Editing a nanobody against a HEAT repeat protein

On one helix of our target, a HEAT repeat protein, sat an aspartate that the starting nanobody met with a salt bridge, backbone hydrogen bonds and aromatic rings. All the structures and outcomes you will hear about were computed, with none measured in a lab.

The target sequence: MADVIHRLLLDEKDTAVIQATAEALLARKDTSGLRCVLLALSRAASTDAVDEIGAALDGNPEWMTTEGEDRLLRQLRDLAGDEDLGVRDEAERILAGLRSHEERLRVSSRPGP

The starting nanobody: QVQLQESGGGLVQAGGSLRLSCAASGNIASLKRIGWYRQAPGKERELVASIYVNGKTNYADSVKGRFTISRDNAKNTVYLQMNSLKPEDTAVYYCAARGEFQYGLGPPSDAFMDYWGQGTQVTVSS

Computed backbone of the complex, before any changes:
């Protein structure tokens, strides 16, 4: 885990490494992988890094299923209480964007993929 | 502010092809994600295809292998090439775009697209 975070942060000029690392962390489907991605996003120094990490987050296939979305929401709620300010801020920003979307999902009109 | 205008819709026979265009009034290269959505009569609007600023693409399962999204930053335009069209592809097709990442909402959420075109009708006859 620490080596993966360092690779994402140390290789921020190599967008292929940033993309692959962010996607691999998200593919773990656990809170620690998501935390690493949010931490990297909060620390990113370049628009290229932000764009690659952002595309990995937005394009995560877990958002496309009810089970995956429920898991991600639980993980984000936990990370909104994280000790790191950057992680908290990124988690809260995502949750704020999801609040109106959650109202639409409560109507149960959105089937999974 | 970005304005989006779709074109290229029309009537086509099943098995045929159409190419939709989405012309942007602003700098398309600054948009983080651009997508095509469609809405058939009596159905909810659904994602068809999207392309991110980094070139990554996503497709609905129903169109994979038949539709291709692409962008031409010099012409400030996004395209949807639609091949092997079926009557079930009949819908109004909308171009939509995000100016910023929304992180974690995925391609299907139309609630977070910042800019919308007015739509173009595609009708596929059997």
């Amino acid at each position: 885990m620490a080596d993966v975070i360092h690779r994402l942060l140390l290789d921020e000029k190599d967008t292929a490494v940033i993309q692959a690392t962010a996607e691999a962390l998200l593919a773990r489907k656990d809170t620690s992988g998501l935390r690493c991605v949010l931490l990297a996003l909060s620390r990113a120094a370049s628009t290229d890094a932000v764009d690659e990490i952002g595309a990995a987050l937005d394009g995560n296939p877990e958002w496309m299923t009810t089970e995956g979305e429920d898991r991600l929401l639980r993980q984000l709620r936990d990370l909104a209480g994280d000790e790191d300010l950057g992680v908290r801020d990124e988690a809260e920003r995502i949750l704020a964007g999801l609040r109106s979307h959650e109202e639409r999902l409560r109507v149960s009109s959105r089937p999974g993929p | 502010q970005v304005q989006l205008q779709e074109s290229g819709g029309g009537l086509v026979q099943a098995g045929g092809s159409l190419r939709l265009s989405c012309a942007a009034s602003g700098n398309i290269a600054s948009l983080k994600r651009i997508g095509w959505y469609r809405q058939a009569p009596g159905k909810e609007r659904e994602l068809v295809a999207s392309i991110y600023v980094n070139g990554k693409t996503n497709y609905a399962d129903s169109v994979k292998g038949r539709f291709t999204i692409s962008r031409d930053n010099a012409k400030n335009t996004v395209y949807l090439q639609m091949n092997s069209l079926k009557p079930e592809d009949t819908a109004v097709y909308y171009c939509a775009a995000r100016g910023e990442f929304q992180y974690g909402l995925g391609p299907p959420s139309d609630a977070f697209m910042d800019y919308w075109g007015q739509g173009t009708q595609v009708t596929v006859s059997s």

With each chain numbered sequentially, that aspartate was target D58. The binder's K32, in CDR1, and K56, in CDR2, formed salt bridges with target D51 and E23, while CDR3 reached target L57, M64, I94 and H101. Every step edited the binder, working from the best design so far, the current lead.

We began in CDR3 with Y103D, G104E and F112L. Y103 had rested against target L57 and I94, its backbone hydrogen-bonded to D58. G104 had grazed target D58 and W63, and F112 had leaned on target H101. With the current lead as the baseline, these edits sharply lowered predicted affinity. The variant could not be placed reliably, perhaps because new negative charges faced hydrophobic residues and an aspartate.

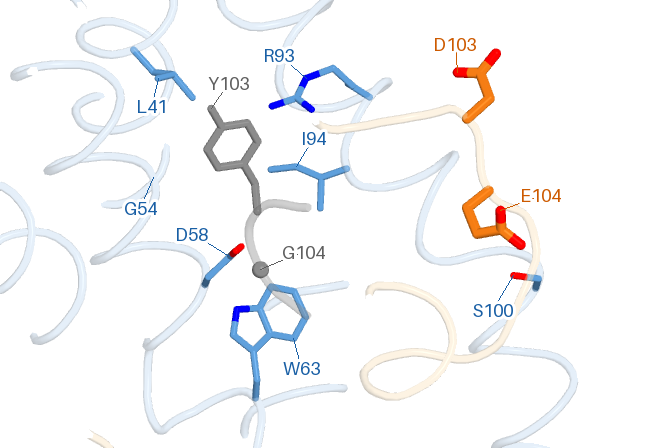
Y103D and G104E near target D58, W63 and I94, with old side chains gray, new ones orange and target residues blue. These views use one predicted model apiece and draw its polar contacts as dashes; the text follows the consensus of the predictions, so the two can differ.

Next came R98K, Y103F and F112W, changing the arginine bridged to target D58, the tyrosine on target L57 and I94, and the ring on target H101. With these in place, predicted binding fell. No dependable pose emerged, so these conservative-looking edits could not be judged separately.

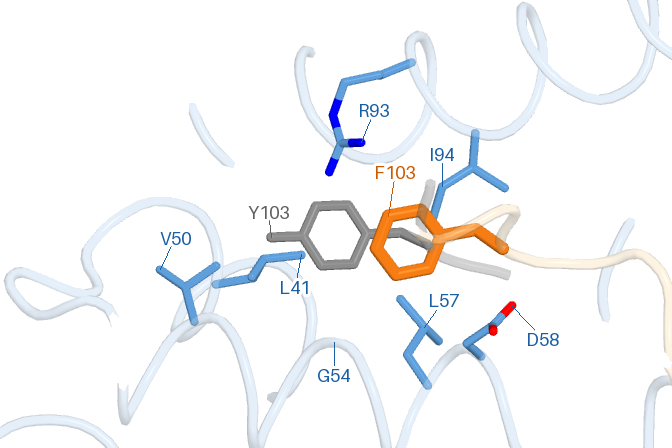
Y103F beside target L57, D58 and I94.

Step three paired Q102L with A111S. The backbone of Q102 had hydrogen-bonded to target D58, and A111 had brushed target R104. Against the target, this variant was predicted to perform worse than the current lead. S111 sat more firmly on R104, but L102 only skimmed target D58 and G97, and the lost hydrogen bond may have outweighed that gain.

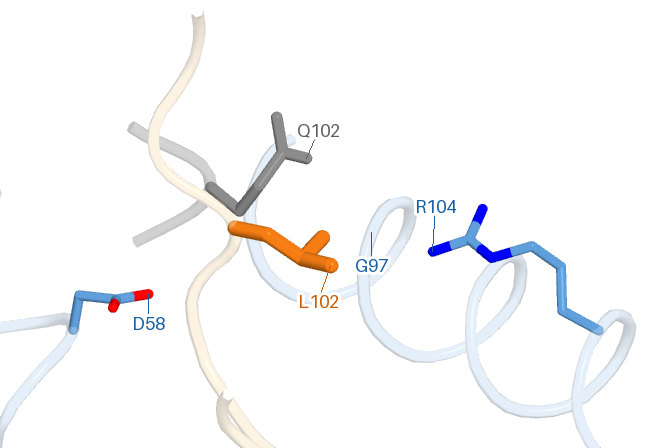
Q102L with target D58, G97 and R104.

Step four combined P107R, at a proline lying against target M64, with A111S, again at the edge of target R104. From what the model said, the pair likely diminished binding. The pose was uncertain, leaving no contacts to explain why.

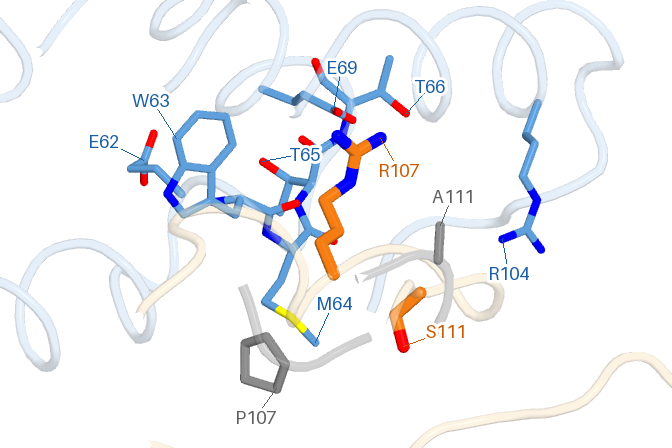
P107R and A111S with target M64, E69 and R104.

Then we had Y52L and V53T in CDR2, plus Y103R. Y52 had covered target A55 and D58, V53 had touched target D51, and Y103 had lain on target L57 and I94. Under these edits, predicted affinity moved steeply downward. No convincing pose remained. Giving up aromatic rings and bringing charge to a hydrophobic patch were plausible costs.

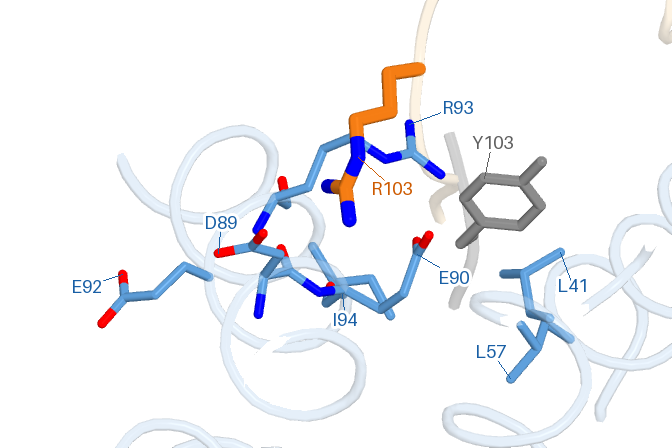
Y103R near target L57, R93 and I94.

Step six made G104Q, L105K and P108L. Binder G104 and L105 had lightly touched target D58 and W63, the leucine also reaching target H101, and P108 had grazed target M64. Basically, the trio pushed predicted binding far downward. The model could not settle on a pose. Glycine and proline shape a backbone, so replacing them may have disturbed the loop.

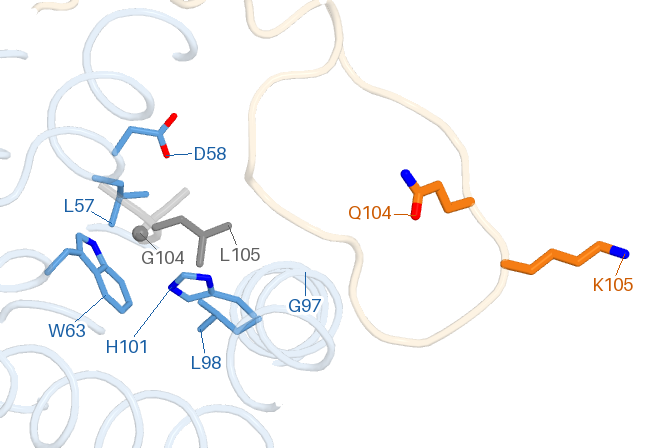
G104Q and L105K among target D58, W63, L98 and H101.

Step seven brought Y103Q, G104S and P107I, at the tyrosine on target L57 and I94, the glycine near target W63 and the proline on target M64. Relative to the current lead, they greatly lowered predicted affinity. The placement was again unreliable. Like aspartate and arginine before it, glutamine probably made a poor substitute for the ring at 103.

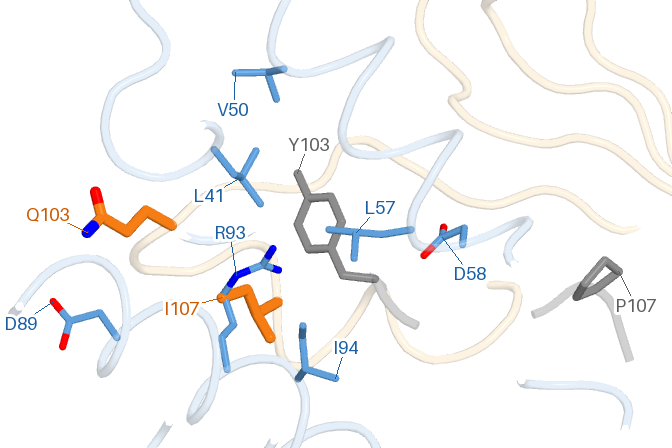
Y103Q and P107I, with target L57, D58 and I94.

Step eight joined R98K and Y103F to A111F. The old residues had bridged to target D58, rested on target L57 and I94, and brushed target R104, respectively. With these in place, predicted binding fell. There was no trustworthy pose. The edits shared with step two came under suspicion, since lysine lacks arginine's forked tip and phenylalanine lacks tyrosine's hydroxyl, but neither was tested alone.

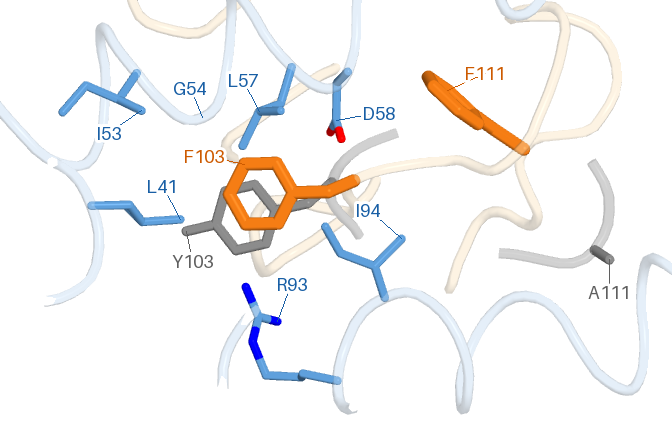
Y103F and A111F, with target L57, D58 and I94.

Step nine took G104D, beside target D58 and W63, together with D110W, whose aspartate had no lasting target contact. This variant was predicted to perform worse than the current lead. Its position on the target was unresolved. Crowding or repulsion near D58 was a possible cause, as in step one.

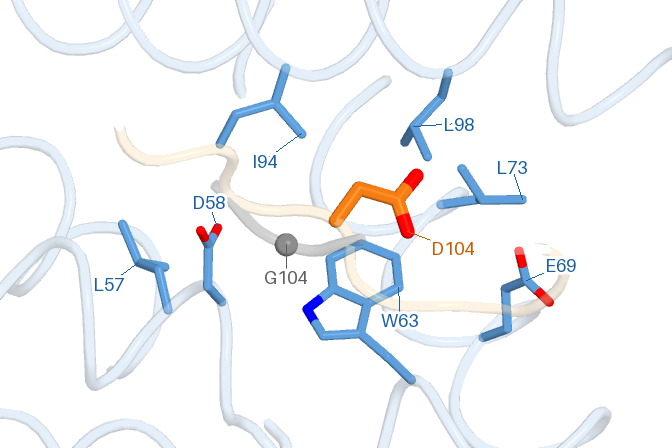
G104D near target D58, W63 and E69.

Step ten made R33W, P108Y and F112L. R33, in CDR1, had no steady hold on the target, P108 had grazed target M64, and F112 had leaned on target H101. From what the model said, these edits likely enhanced binding by a wide margin, and all three were carried forward. The pose shifted. Y108 settled against M64, L112 spread across target H101, R104 and L105, and W33 still made no steady contact. Broader packing was a likely reason, though no edit could claim sole credit, and F112L had also been in the far weaker variant of step one.

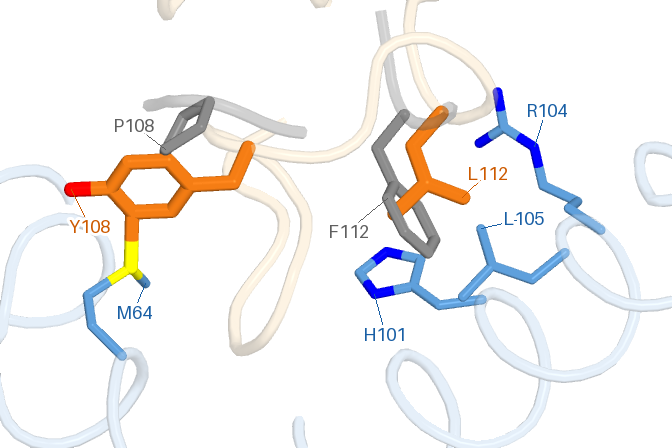
F112L and P108Y with target M64, H101, R104 and L105.

On that design came N54Y, L105F and A111G. N54 had hydrogen-bonded to target E52. Binder L105 and A111 had both skimmed the target's own L105, and A111 also target R104. Under these edits, predicted affinity moved far downward. No clear pose survived. Replacing the small amide beside E52 with a bulky ring may have contributed.

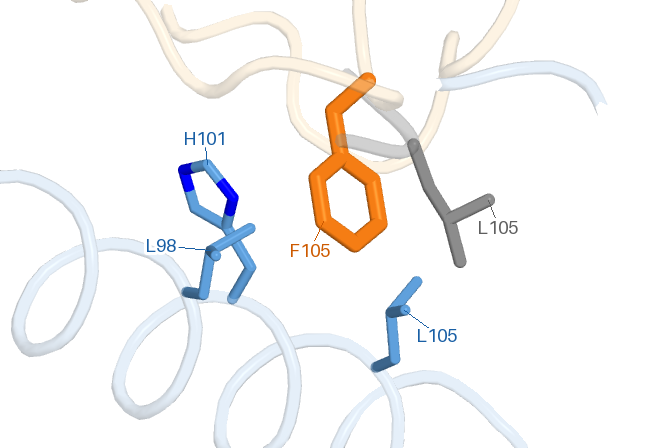
The binder's L105F beside target L98, H101 and L105.

Step twelve paired F101V with L105M. F101 had stretched over target D51, G54, A55 and D58, while the binder's leucine had only brushed target L105. Basically, the pair pushed predicted binding sharply downward. The complex could not be modelled with confidence. Small glycine and alanine residues leave a flat patch on a helix, which valine probably could not cover as a ring did.

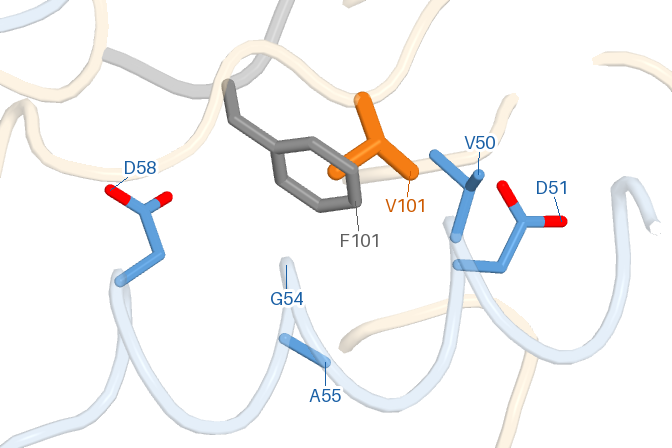
F101V over target D51, G54, A55 and D58.

Step thirteen made Y52L, R98T and L105F. Y52 had lain on target A55 and D58, hydrogen-bonding to the latter. R98 had no steady contact in this lead, and binder L105 had grazed target L105. With the current lead as the baseline, these edits lowered predicted affinity. F105 nestled against target L98, H101, E102 and L105, binder N54 gained target A55, and binder E100 hydrogen-bonded to H101. But L52 kept only A55, T98 found no steady partner, and binder K56 lost its bridge to target E23. Those losses at D58 and E23 apparently outweighed the gains.

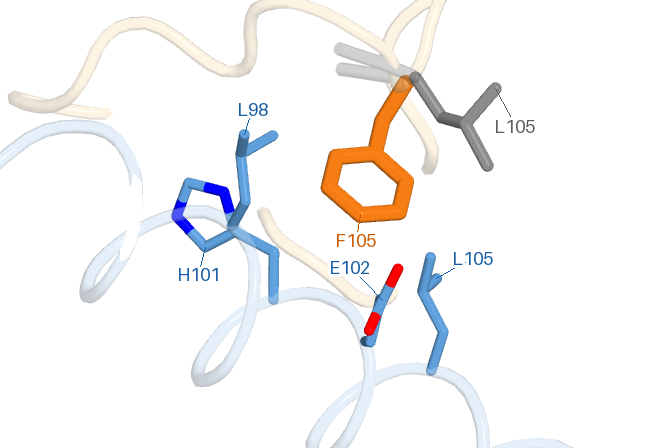
The binder's L105F with target L98, H101, E102 and L105.

Step fourteen combined Q102L and P107R. Q102 had touched target H101, its backbone bonded to target D58, and P107 now only skimmed target D58 and M64. With both in place, predicted binding rose, and they joined the current lead. L102 preserved the glutamine's contacts, and R107 lay against M64, plausibly using the long hydrocarbon part of its side chain. Each edit had fared worse alongside A111S in the starting design, so the serine or the different pose may have made the difference.

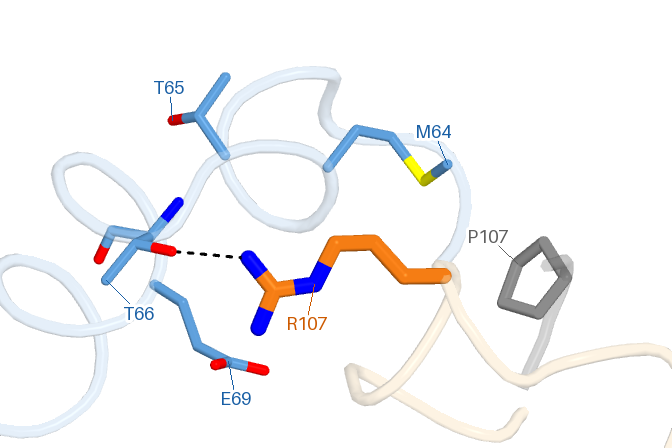
P107R beside target M64, T65, T66 and E69.

Step fifteen made K56R and L112Y. K56 had bridged to target E23, and L112 had spanned target H101, R104 and L105. This variant was predicted to perform far worse than the current lead. The pose shifted, with R56 leaving E23 to lie against target G59 and hydrogen-bond to its backbone, while Y112 kept only H101. Losing both the salt bridge and the leucine's broad fit probably explained the drop.

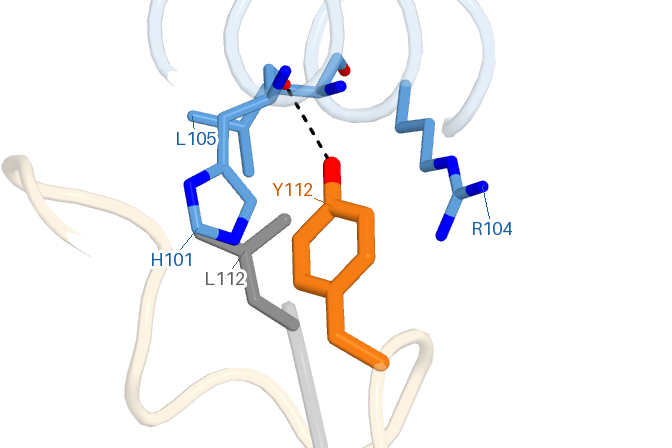
L112Y with target H101, R104 and L105.

Step sixteen made N54F, Y103P and L105V. N54 had hydrogen-bonded to target E52. Y103 had contacted target L57, D58, W63 and I94, with its backbone bonded to D58. Binder L105 had rested on target L98, its backbone bonded to target E69. From what the model said, these edits likely diminished binding severely. F54 touched target D51 and E52, P103 only L57, and V105 only E69. The hydrogen bonds at all three positions vanished, a likely cause, and proline had no backbone NH to offer D58.

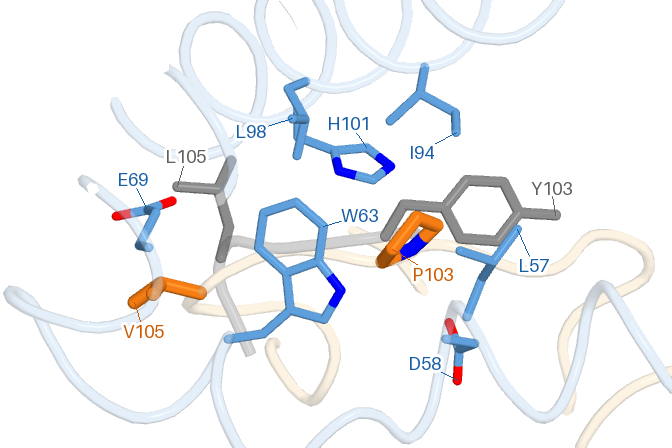
Y103P and L105V among target L57, D58, W63, E69, I94 and L98.

The best design overall was that of step fourteen, carrying R33W, Q102L, P107R, P108Y and F112L. Its predicted binding was far better than the start's, with moderate confidence in the modelled interface.

Its sequence: QVQLQESGGGLVQAGGSLRLSCAASGNIASLKWIGWYRQAPGKERELVASIYVNGKTNYADSVKGRFTISRDNAKNTVYLQMNSLKPEDTAVYYCAARGEFLYGLGRYSDALMDYWGQGTQVTVSS

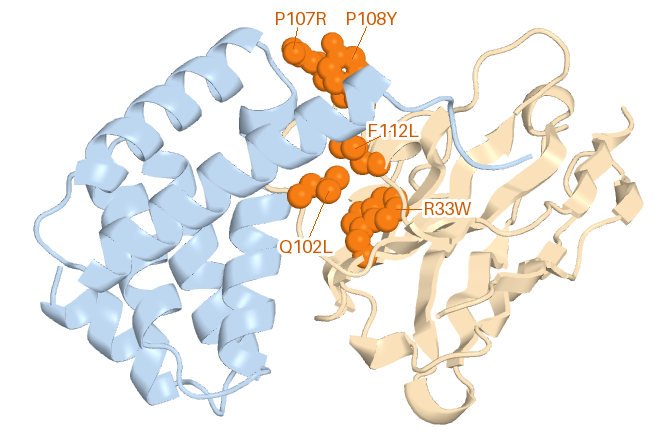
The final complex, with the target pale blue, the binder pale orange and side chains that differ from the start as orange spheres.

So what did this target want? Since edits always came in groups, preferences at single positions remained inferences. The predictions favored surrounding target D58 with the binder's R98 salt bridge, a Y52 hydrogen bond and the backbone at 102 and 103. They favored aromatic rings at binder 101, over target G54 and A55, and at 103, where tyrosine covered target L57, W63 and I94. Along the acidic edge, they favored binder lysines at 32 and 56 for target D51 and E23, and asparagine at 54 for target E52. Binder leucines at 102, 105 and 112 suited the helix bearing target L98 and H101, while a long arginine at 107 suited target M64.

The predictions argued against replacing the binder's Y103, especially with a charged residue, glutamine or proline, and against adding bulk or charge at G104. They also discouraged shrinking binder Y52 or F101, putting rings at 54 or 112, and trading the hold on target D58 and E23 for extra packing elsewhere.